# Editing a minibinder against a clostridial Hpt domain

The target, from an Hpt domain-containing protein of Clostridia: MNEIMIQLDKLGAESADALARFMDDEEMYTKYIREFPDEPTMTRLTAAVENADYEEAEKAVHALKGIVNNLGFLPLADAAIDMLEELRDDNIEDALDAYKDVVEEYQKFTDVIREWRSAL

The starting design, an 85-residue minibinder: MESLNEKLLEEFKEELKKLMENYLDKFDFFFDDPKDLKKEEEEFKKEVEEVLEEYLKKGADEEEFEKEAKKVLKDFEDMIDQFLD

The site combines a target stretch carrying Arg21, Phe22, Met23 and Tyr32 with a helix carrying Ala63, Gly66, Ile67 and Asn70. The binder meets it with its first and third helices and a loop. All structures and binding outcomes here are computational predictions, and none has been measured in the lab.

Each mutant is compared with the template, meaning the best design so far.

## F31E

Binder loop residue Phe31 has no stable contact with the target. What does glutamate do here? Predicted binding is essentially unchanged. Glu31 only grazes target Arg44, apparently too loosely for their opposite charges to matter.

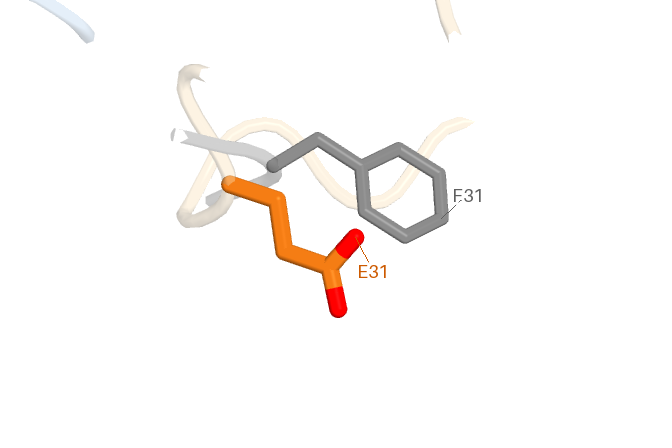
F31E, with the old side chain gray and the new one orange; target residues, blue in close-ups, are too distant to appear here. The close-ups each come from a single predicted structure, whose polar contacts are dashed; the description keeps to bonds found in a majority of the models.

## F30I

Next door, binder Phe30 rests on target Thr41 and Arg44. How does isoleucine compare? The mutant is a comparable predicted binder. Ile30 has no lasting target contact, so the ring seems dispensable, although new contacts elsewhere, including binder Asp78 against target Arg21, may compensate.

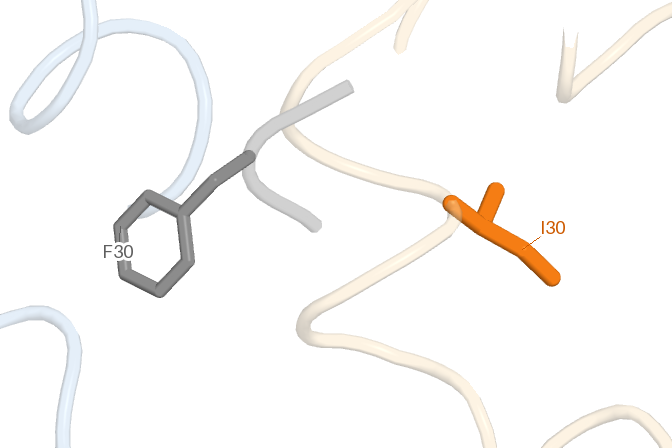
F30I, with the old binder overlaid on the new pose and no target residue near enough to draw.

## D75W

Asp75, in the binder's third helix, lies against target Arg21. What happens with tryptophan? The edit is predicted to impair binding severely.

Trp75 hydrogen-bonds to the backbone of target Arg21 and touches Met23. However, binder Lys17 stops packing against target Met23 and Asp25, and binder Leu24 leaves target Phe22. The bulky ring probably disturbs the seating of the first helix.

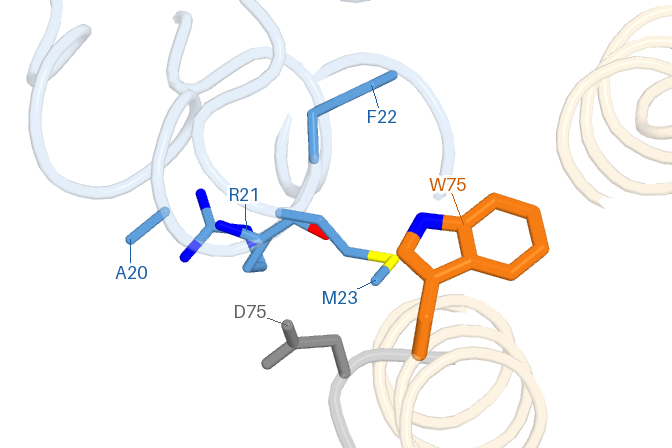
D75W beside target Ala20, Arg21, Phe22 and Met23.

## D25I

Asp25, in the binder's first helix, forms a salt bridge with target Lys31 and a hydrogen bond with Tyr32, while sitting near the target's like-charged Glu35. How does isoleucine fare? It is computed to be strongly unfavorable.

Ile25 finds no stable partner, and binder Met20 and Glu21 also lose contacts. The aspartate's polar bonds likely outweigh any repulsion, and a hydrocarbon side chain cannot replace them.

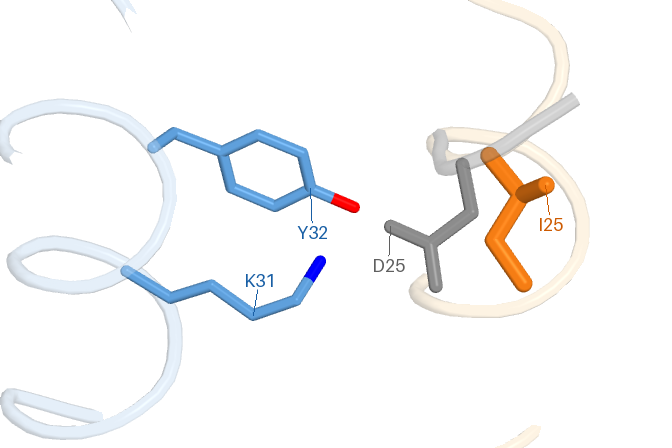
D25I with target Lys31 and Tyr32.

## K17R/D75E/F83Y

In the binder's first helix, Lys17 touches target Met23 and pairs with target Asp25. In the third, Asp75 meets target Arg21, and Phe83 covers target Ala63, Gly66 and Ile67. What do conservative edits at all three do? Predicted binding is reduced.

Arg17 keeps the salt bridge, Glu75 approaches the negative charge of target Asp24, and Tyr83 trades packing on target Ala63 for a backbone hydrogen bond to His62. The binder's loop loses contacts too. Repulsion or the added hydroxyl could be responsible, but the effects cannot be separated.

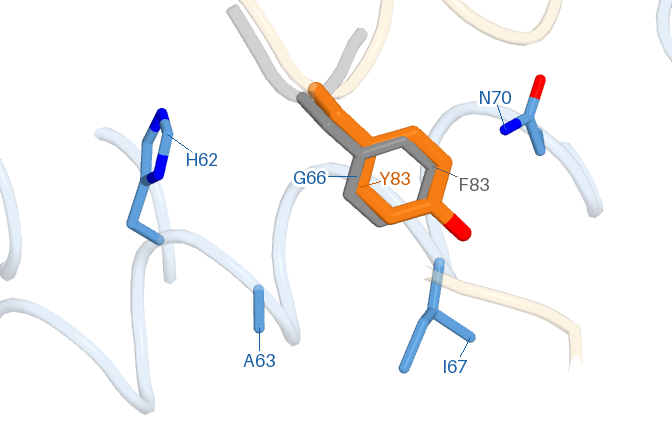
F83Y among target His62, Ala63, Gly66, Ile67 and Asn70.

## F29P

Binder loop residue Phe29 leans on target Glu39 and Ile67. What if it becomes proline? The mutant is a better predicted binder and becomes the template.

Pro29 sits against target Ala63 and Ile67. Proline restricts the backbone, which may settle the loop against this nonpolar patch. In the new template, binder Phe30 also reaches target Ala60 and Ala63.

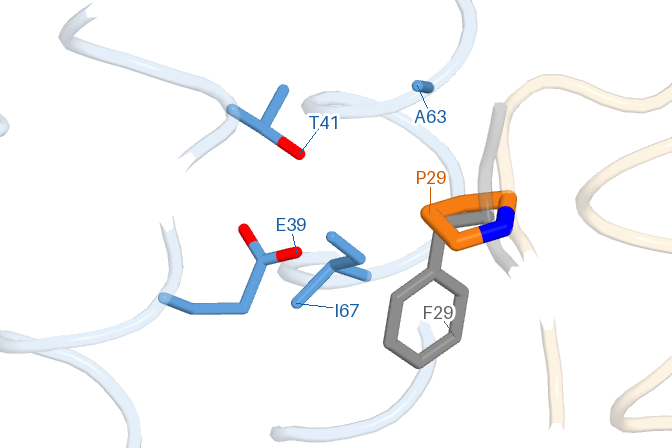
F29P with target Glu39, Thr41, Ala63 and Ile67.

## K71Q

In this template, Lys71 of the binder's third helix forms a salt bridge with target Asp24. Does a switch to neutral glutamine matter? The edit is computed to make little difference. Gln71 has no consistent target contact, suggesting that the bridge contributes little, as is common for charge pairs exposed to water.

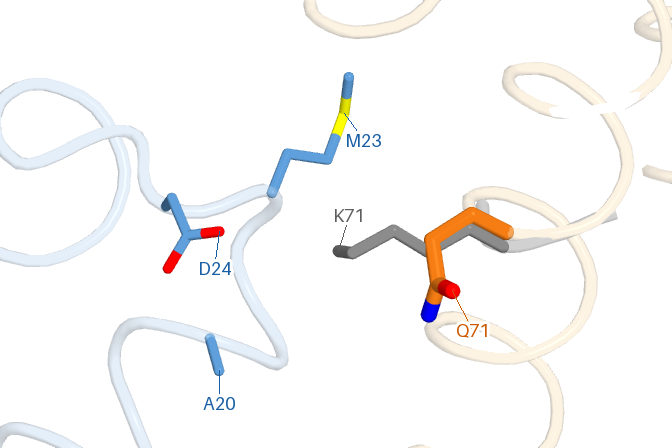
K71Q near target Ala20, Met23 and Asp24.

## E21Q

Binder Glu21 touches target Met28 and makes a backbone hydrogen bond to Tyr32. What follows from removing its charge? Predicted binding stays about level. Gln21 preserves these contacts, which should not require a charged side chain.

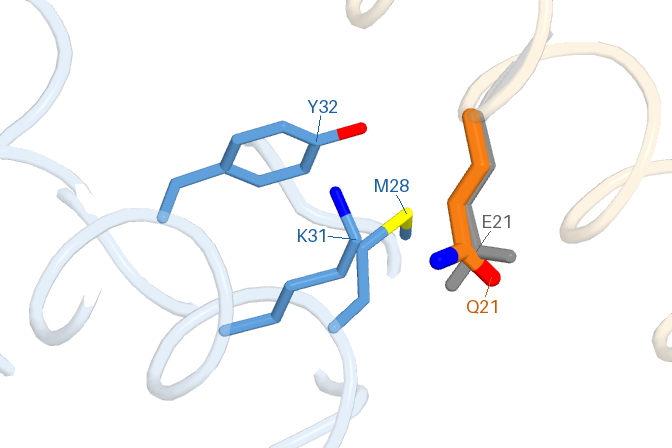
E21Q alongside target Met28, Lys31 and Tyr32.

## K17Y

Binder Lys17 now lies along target Met23 and Met28 and forms salt bridges with the target's Asp25 and Glu27. How does tyrosine do in its place? It gives a poorer predicted binder.

Tyr17 still touches target Met23 and Asp25, but the salt bridges and the Met28 contact are gone. A rigid, neutral ring may suit this acidic patch less well than a flexible chain.

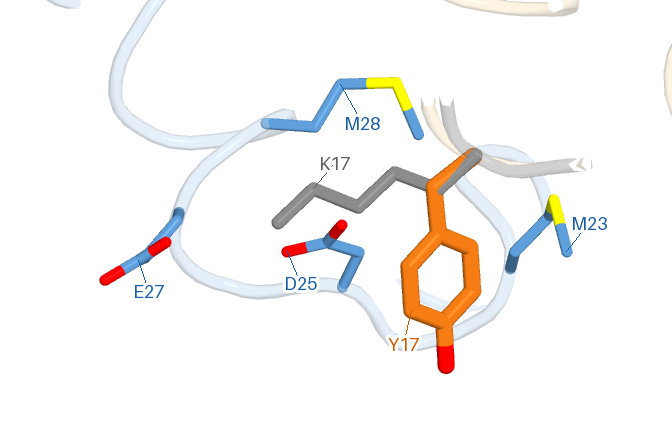
K17Y facing target Met23, Asp25, Glu27 and Met28.

## F30M

Binder Phe30 spans target Thr41, Arg44, Ala60 and Ala63. What changes with methionine? Very little, as far as predicted binding goes. Met30 settles against target Arg44, Lys59 and Ala60, so a flexible nonpolar chain appears to be an adequate substitute.

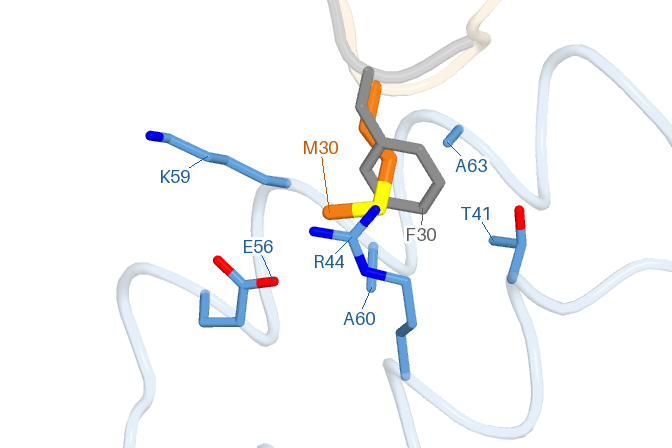
F30M with target Thr41, Arg44, Lys59, Ala60 and Ala63.

## L16M

Leu16, in the binder's first helix, only brushes target Met23. Does methionine make a difference? The edit is computed to be neutral. Met16 makes the same glancing contact, consistent with a peripheral position, though some contacts shift elsewhere.

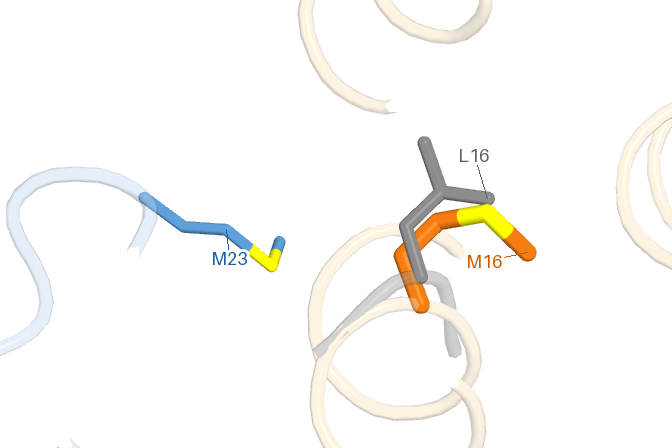
L16M near target Met23.

## D75W with Pro29 in place

Binder Asp75 still rests against target Arg21. How does tryptophan behave in the current template? Predicted binding is sharply reduced.

Trp75 moves onto target Met23, while binder Lys17 loses that residue, binder Leu24 loses target Phe22, and binder Lys71 loses its salt bridge. Similar losses in both templates support the idea that the ring crowds out existing packing.

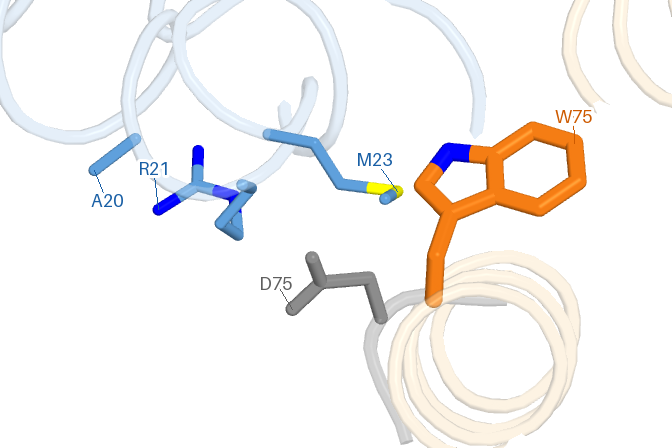
D75W with target Ala20, Arg21 and Met23.

## F31E/M79I/L84I

Binder Phe31 now touches target His62, which binder Leu84 only skims. Met79, in the binder's third helix, sits against target Arg21, Phe22 and Asn70, with a backbone hydrogen bond to Asn70. What comes of editing all three? The combination is predicted to improve binding, and this mutant becomes the template.

Ile79 keeps methionine's contacts, Glu31 has no stable partner, and Ile84 remains marginal. Binder Asp75 gains a hydrogen bond to the backbone of target Met23 and binder Asp78 meets target Arg21, while binder Pro29 leaves target Ala63. The less flexible isoleucine at 79 might seat the helix better, but no edit can be credited alone. F31E was neutral by itself, though in a different template.

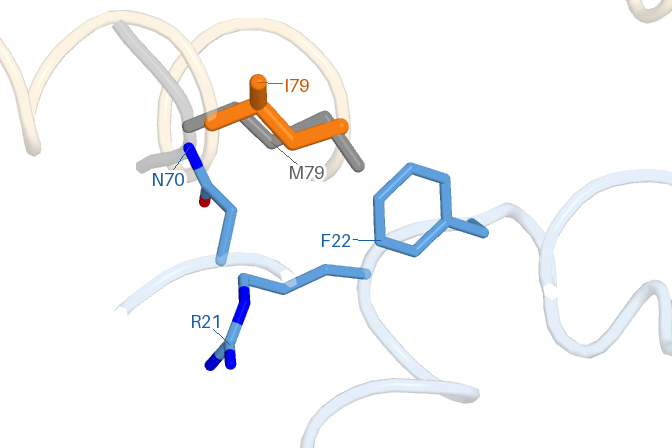
M79I against target Arg21, Phe22 and Asn70.

## K17Q/F30M/Q82N

Binder Lys17 pairs with target Asp25 and Glu27, and binder Phe30 covers the patch around target Arg44 and Ala60. Gln82, in the binder's third helix, lies over target Gly66, Asn69 and Asn70, hydrogen-bonding to Asn69. How do edits at these positions add up? Predicted binding is about the same, so the template stays.

Gln17 keeps touching target Met23 and Asp25 without salt bridges, Met30 retains most of the ring's contacts, and Asn82 shifts the hydrogen bond to target Asn70. A positive charge at binder position 17 thus seems optional here, although a new salt bridge from binder Glu21 to target Lys31 may compensate.

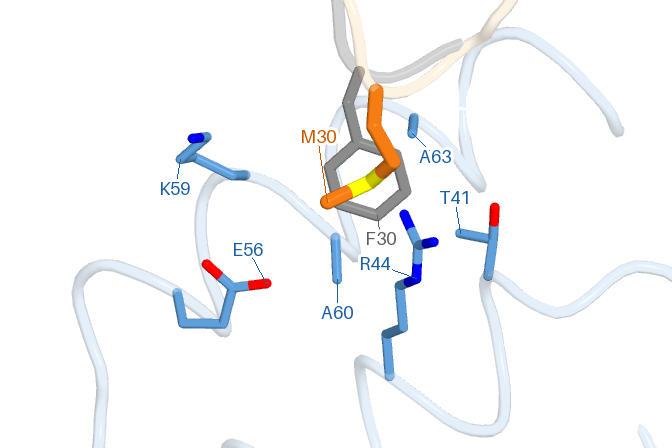
F30M in the triple mutant, with target Arg44, Lys59, Ala60 and Ala63.

## L24W/V72A/F83Y

Leu24 in the binder's first helix contacts target Phe22 and Tyr32. In the third helix, Val72 meets target Met23, and Phe83 covers target Gly66 and Ile67. What happens when all three change size? The result is a far poorer predicted binder.

Trp24 extends to target Asn70, Ala72 scarcely reaches target Met23, and Tyr83 keeps the old contacts. Binder Lys17 loses its salt bridges. Crowding at 24 or a gap at 72 is plausible, and so is a cost from Tyr83, which also appeared in an earlier unfavorable combination.

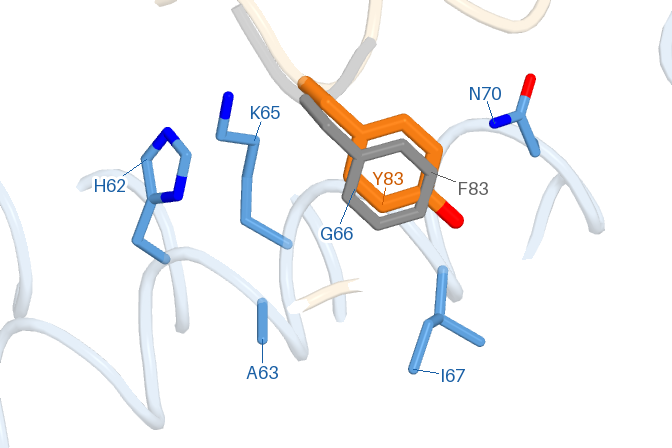
F83Y with target His62, Ala63, Lys65, Gly66, Ile67 and Asn70.

## F30M beside Glu31

Binder Phe30 touches target Thr41, Arg44, Lys59, Ala60 and Ala63 in this template. What does methionine alone do here? It leaves predicted binding effectively unchanged and is not carried forward. Met30 keeps target Arg44, Lys59 and Ala60, again suggesting a tolerant position.

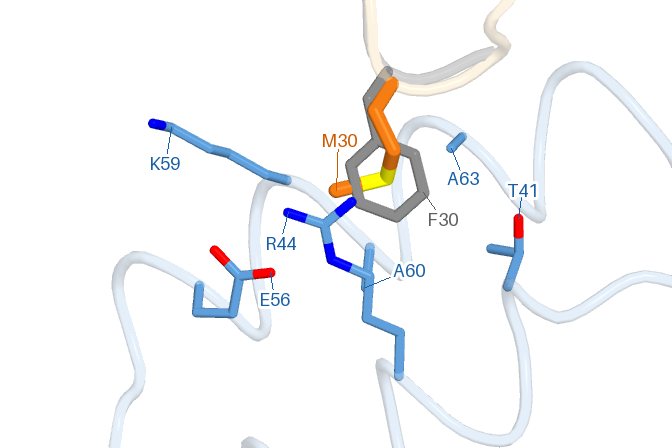
F30M near target Thr41, Arg44, Lys59, Ala60 and Ala63.

## What this target wants from a binder

The best design carries F29P/F31E/M79I/L84I. It is a better predicted binder than the start, with a confidently modelled interface.

Its sequence: MESLNEKLLEEFKEELKKLMENYLDKFDPFEDDPKDLKKEEEEFKKEVEEVLEEYLKKGADEEEFEKEAKKVLKDFEDIIDQFID

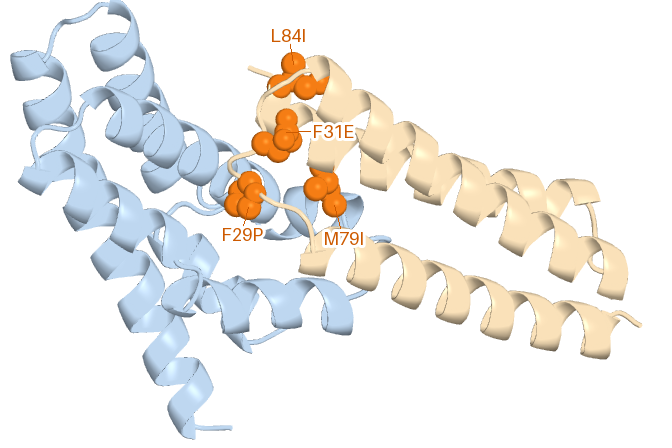
The final complex, with the target pale blue, the binder pale orange and the side chains that differ from the start as orange spheres.

The predictions favor nonpolar packing framed by polar contacts. Binder Met20, Leu24 and Val72 cover the target's Phe22, Met23, Met28 and Tyr32, while binder Ile79 and Phe83 extend the packing to target Asn70, Gly66 and Ile67. Proline is favored over phenylalanine at binder position 29. Isoleucine at 79 is supported only in company with the binder's Glu31 and Ile84.

Among the binder's polar positions, the predictions favor keeping aspartate at 25, facing target Lys31 and Tyr32, and a small side chain such as aspartate at 75, beside target Arg21. Position 17 appears to suit a flexible polar chain such as lysine. Positions 16, 21, 30 and 71 tolerate the edits tried.

The binder edits to avoid are tryptophan at 75, isoleucine at 25 and tyrosine at 17, along with both combinations containing F83Y. At this site, a larger side chain can make new contacts of its own and still reduce predicted binding, probably by displacing those around it.